Scientist: A methionine on the target, a monooxygenase from Apibacter, lies against both helices of our minibinder.

The target sequence is MILIQLSFDFPPSMMGEELVKVGKDLADSINNEAGFISKIWTENPETGKAGGIYLFENKETAENYMDMHAKRIQGLGIEKFDVQYFSVNETLSKINRGI

The starting binder is PSERELEDLIGTAVPFAGFQLEMATRLIREGKNPAEAREILGMLARTLKSIPDDTRELEAVRAAQ

Computed backbone of the complex, before any changes:
Amino acid sequence: MILIQLSFDFPPSMMGEELVKVGKDLADSINNEAGFISKIWTENPETGKAGGIYLFENKETAENYMDMHAKRIQGLGIEKFDVQYFSVNETLSKINRGI
Amino acid sequence: PSERELEDLIGTAVPFAGFQLEMATRLIREGKNPAEAREILGMLARTLKSIPDDTRELEAVRAAQ
């Protein structure tokens, strides 16, 4: 199980309920991606950071999705973004219901 | 551009450009956050550059929806 941590600068006024207006179809679309498990949409209007926490079954499906999604993000006018990949400690994470 | 890239553009980048314009317009009218309004307009300019010059493929993709 692979976790993706995505982060980028994002205008605070575009966060929250405003983002839902344009983000709903994008959120729906990921549900059908190969190896997709879950996504948490993240935002912090105090720091001007937005992004997501993604869970995928394996590294291949995680990388395949993010290669496509990175191009999409650039097309939204987001030039600079940080992508980090982590293995999930499933035994410990299940104890706390994180998976 | 590929057919998938055109579908992503129509379904994502174009609606997002409208959202960017709406939010920048609101901030400018309110006069509260000129730096953020400029940031949004900068994002919008980059989003608009992602739109292909040839719209025939865009119309074909939309018609297939």

What surrounds that methionine?

Colleague: Target Met14 meets binder Phe16, Phe19, Gln20, Met23 and Ile40. All structures and binding effects here are computed rather than measured, and may be mistaken. Each step mutates the parent sequence, meaning the best binder so far.

Scientist: What about tyrosine in place of Met23, which touches target Met14 and Glu18?

Colleague: It ranks far worse and is dropped. No reliable binding arrangement emerges, perhaps because the rigid ring cannot fit where flexible methionine does.

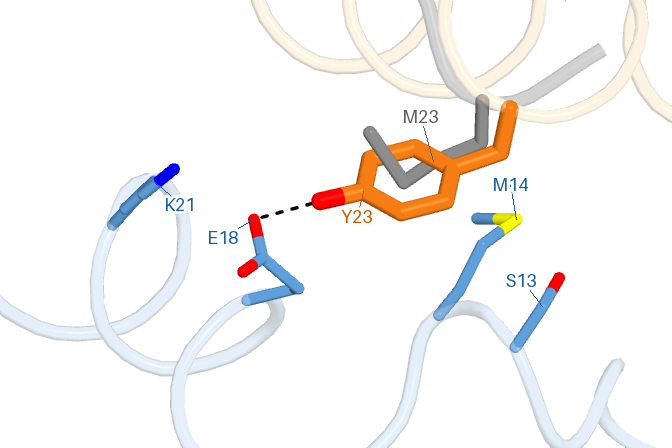
Tyrosine (orange) in place of binder Met23 (gray), with target Ser13, Met14, Glu18 and Lys21 (blue). Dashes in these pictures mark polar contacts in a single prediction; the text counts only contacts that most of the models share.

Scientist: And tyrosine in place of Leu21, which has no lasting target contact?

Colleague: The ranking hardly moves, so leucine stays. Tyrosine also misses the target, though binder Glu36 gains packing against target Ser13.

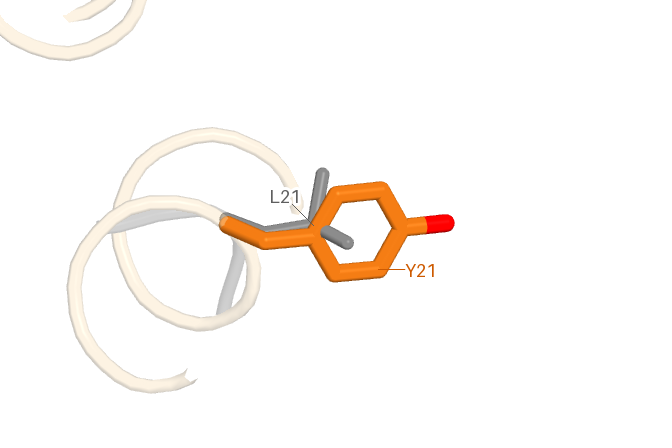
Tyrosine in place of binder Leu21, with no target residue nearby.

Scientist: Valine in place of Ala13, which grazes target Gly75 and Leu76?

Colleague: Predicted affinity increases, and valine joins the parent sequence. It still only grazes them, but binder Thr47 gains a hydrogen bond to the target's Gly75 backbone, while binder Thr12 and Ser50 lose some packing. A subtle repositioning may help, but the contacts offer no clear explanation.

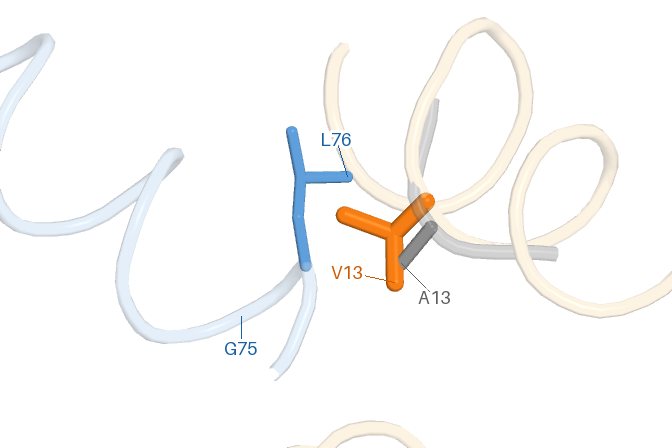
Valine in place of binder Ala13, beside target Gly75 and Leu76.

Scientist: Lysine in place of Glu39, which rests on target Pro11?

Colleague: It ranks about level and is not kept. Lysine rests on the same proline, suggesting that charge matters little here.

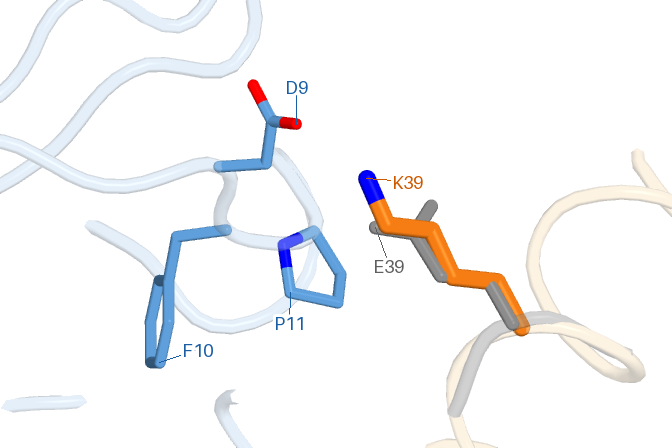
Lysine in place of binder Glu39, near target Asp9, Phe10 and Pro11.

Scientist: Methionine in place of Pro1, which makes no consistent target contact?

Colleague: That is computed to be neutral, and proline remains. Methionine finds no partner either.

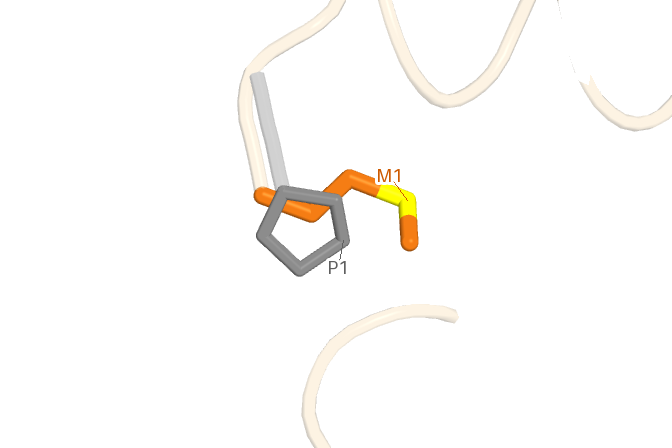
Methionine in place of binder Pro1, with no target residue nearby.

Scientist: How does tyrosine fare in place of Ile40, which sits against target Pro11 and Met14?

Colleague: The variant is expected to be a weaker binder, so isoleucine stays. Tyrosine keeps both contacts and adds hydrogen bonds to target Ser13 and the Met14 backbone. However, binder Phe16 and Phe19 change some partners, and binder Met23 loses target Met14. Disturbed packing probably costs more than the bonds repay.

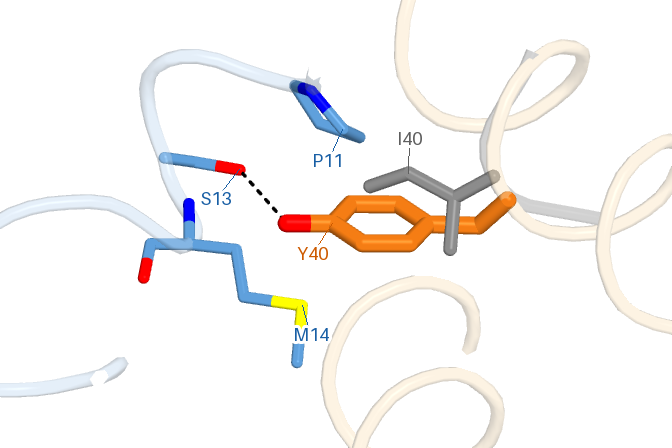
Tyrosine in place of binder Ile40, with target Pro11, Ser13 and Met14.

Scientist: Isoleucine in place of Met23, beside target Met14 and Glu18?

Colleague: Predicted affinity is essentially unchanged, and the parent sequence stands. Isoleucine touches both, plus target Ser13, so a compact hydrophobic residue seems to fit where tyrosine does not.

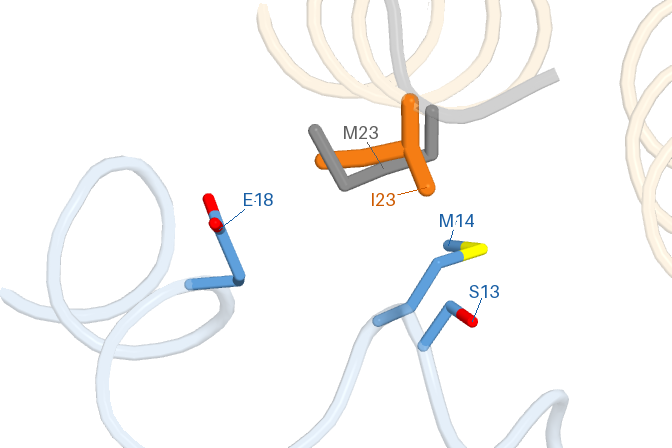
Isoleucine in place of binder Met23, with target Ser13, Met14 and Glu18.

Scientist: What about histidine in place of Phe19, with valine in place of Leu27? The phenylalanine covers target Met14, Glu18, Leu19 and Val22, and the leucine meets target Ser13.

Colleague: The pair ranks lower and is discarded. Histidine hydrogen-bonds to target Glu18 and keeps Val22 but loses Met14 and Leu19, while valine scarcely reaches Ser13. Reduced hydrophobic burial is a plausible cause, though this step cannot separate the mutations.

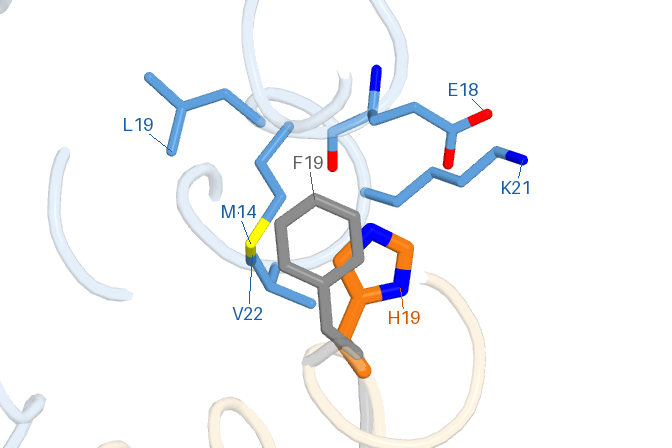
Histidine in place of binder Phe19, with target Met14, Glu18, Leu19, Lys21 and Val22.

Scientist: Tyrosine in place of Glu36, which touches target Pro11 and hydrogen-bonds to the side chain and backbone of target Ser13?

Colleague: That is computed to be highly unfavorable, so glutamate stays. The complex is too uncertain to assign contacts. Tyrosine presumably cannot reproduce the carboxylate's hydrogen bonds in that space.

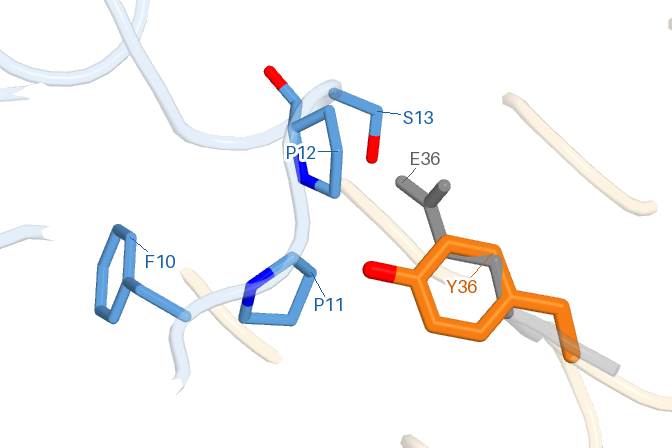
Tyrosine in place of binder Glu36, overlaid on the earlier pose, with target Phe10, Pro11, Pro12 and Ser13.

Scientist: Suppose we combine methionine in place of Pro1, which lacks a partner, with isoleucine in place of Met23, against target Met14 and Glu18?

Colleague: Together they rank much like the parent sequence, which is retained. As in the separate steps, the new methionine stays free and isoleucine adds target Ser13.

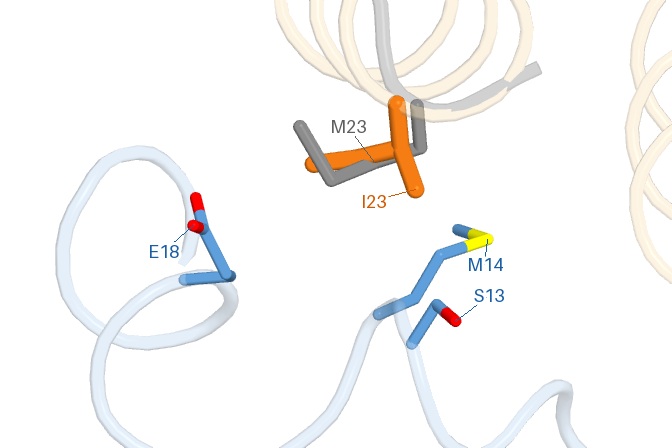
Isoleucine in place of binder Met23, near target Ser13, Met14 and Glu18.

Scientist: And isoleucine in place of Met23, on that same patch, with phenylalanine in place of Asp54, which has no stable target contact?

Colleague: Predicted affinity increases greatly, and both mutations are carried forward. Isoleucine again adds target Ser13, while phenylalanine lies on target Lys71 and Gly75. Binder Pro1 now reaches target Lys71, and binder Glu5 and Leu9 reach target Met68. Binder Arg4 leaves that methionine and its like-charged neighbor, target Arg72, although binder Asp8 loses its salt bridge to that arginine.

Since isoleucine alone is neutral, phenylalanine probably drives the gain, at least in this combination. Glycine leaves room for a ring to lie against a helix, and lysine's hydrocarbon stem can flank it.

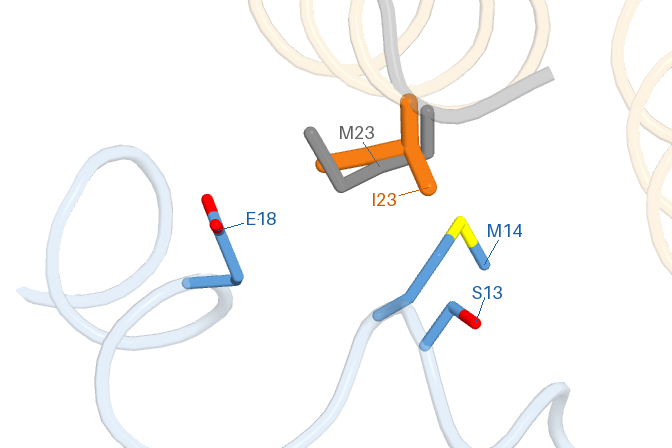
Isoleucine in place of binder Met23, beside target Ser13, Met14 and Glu18.

Scientist: What of methionine in place of Pro1, now that the proline touches target Lys71?

Colleague: The ranking holds steady, and proline stays. Methionine makes the same contact, apparently adding nothing, while binder Leu9 loses target Met68.

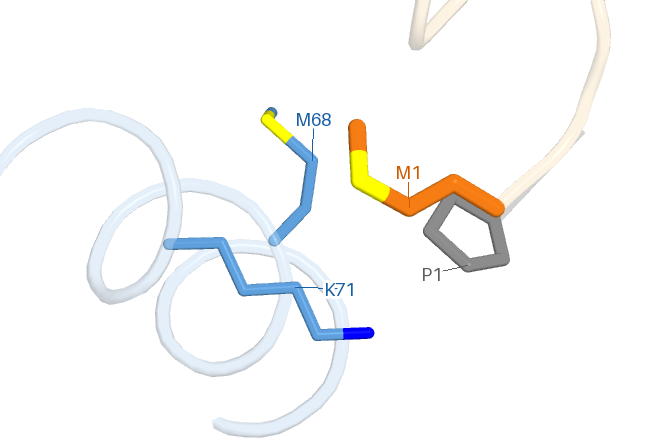
Methionine in place of binder Pro1, with target Met68 and Lys71.

Scientist: Tryptophan in place of Phe54, which lies on target Lys71 and Gly75, plus valine in place of Glu57, which brushes that lysine?

Colleague: This is expected to be a much weaker binder and is set aside. Neither new residue maintains target contact, and binder Pro1, Glu5 and Leu9 lose packing, though Thr47 and Ser50 gain some. The larger ring may not fit, but valine could also be responsible.

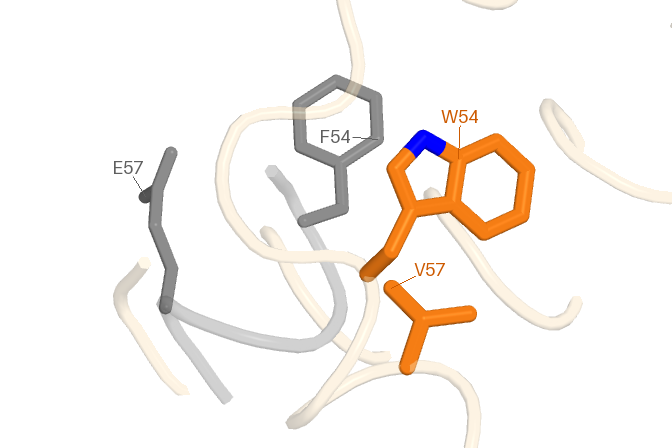
Tryptophan in place of binder Phe54 and valine in place of Glu57, with the old binder overlaid on the new pose and no target residue nearby.

Scientist: Isoleucine in place of Leu9, which contacts target Met68, Lys71 and Arg72?

Colleague: It ranks higher and enters the parent sequence. Isoleucine keeps target Met68 and Arg72 but not Lys71, and binder Glu36 loses packing against target Ser13. Its shape may fit better, but the contacts do not explain the gain.

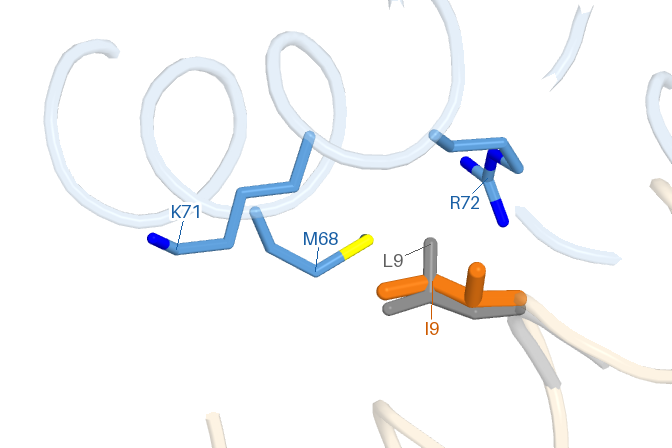
Isoleucine in place of binder Leu9, with target Met68, Lys71 and Arg72.

Scientist: Isoleucine in place of Val13, which now sits against target Gly75 and Leu76?

Colleague: Predicted affinity barely changes, so valine remains. Isoleucine touches the same pair, and binder Phe54 trades target Gly75 for Lys71. The extra carbon seems merely tolerated.

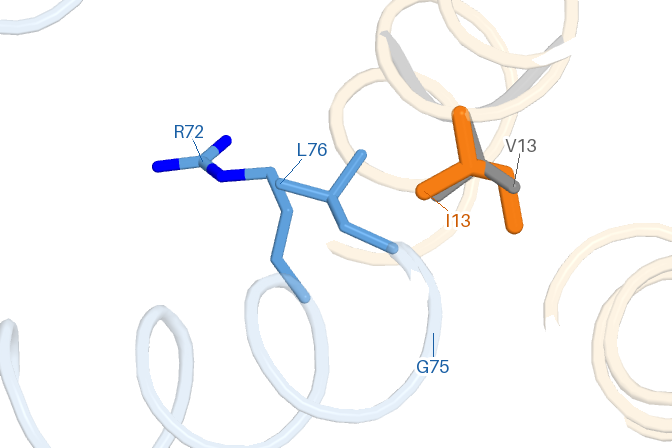
Isoleucine in place of binder Val13, with target Arg72, Gly75 and Leu76.

Scientist: Glutamine in place of Arg26, which forms a salt bridge with target Glu18?

Colleague: It ranks about the same and is not adopted. The bridge disappears with no replacement, so it probably contributes little, as is common where water competes for charges.

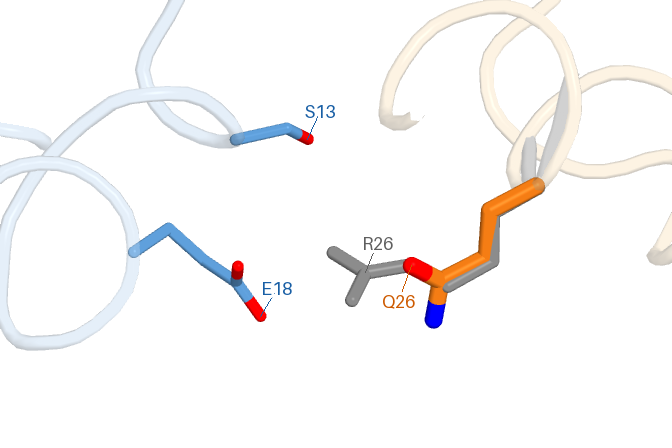
Glutamine in place of binder Arg26, with target Ser13 and Glu18.

Scientist: Which design ranks best overall?

Colleague: The one with isoleucine in place of Leu9, valine in place of Ala13, isoleucine in place of Met23 and phenylalanine in place of Asp54. It ranks far better than the start, with a confidently predicted interface.

Its sequence is PSERELEDIIGTVVPFAGFQLEIATRLIREGKNPAEAREILGMLARTLKSIPDFTRELEAVRAAQ

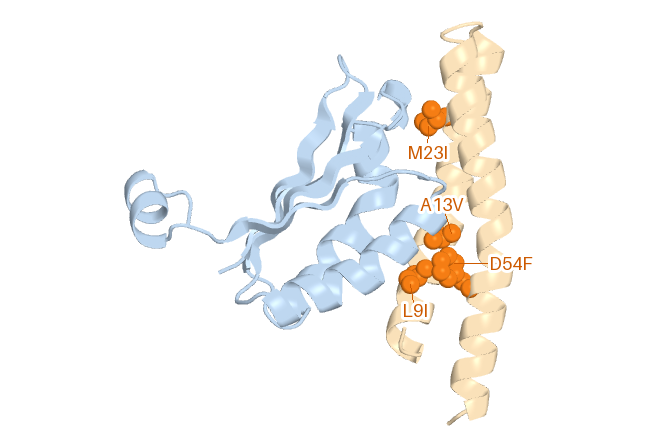
The final complex, with the target pale blue, the binder pale orange and the mutated side chains as orange spheres.

Scientist: So what does this target want from a binder?

Colleague: The predictions favor hydrophobic cover around target Met14, supplied by binder Phe16, Phe19, Ile40, Met43 and either methionine or isoleucine at 23. Along the target helix from Met68 to Leu76, they favor isoleucine at binder position 9, valine or isoleucine at 13, and phenylalanine at 54.

They also favor keeping binder Glu36 hydrogen-bonded to target Ser13. Binder Gln20, Arg46, Thr47 and Ser50 bond to the target backbone from Gly75 to Gly77, although they, like Phe16 and Met43, go untested. Binder positions 1, 21, 26 and 39 tolerate the replacements tried.

The predictions disfavor tyrosine at 23, 36 or 40, histidine at 19 paired with valine at 27, and tryptophan at 54 paired with valine at 57. Here, preserving close packing appears more valuable than adding bulk or hydrogen bonds.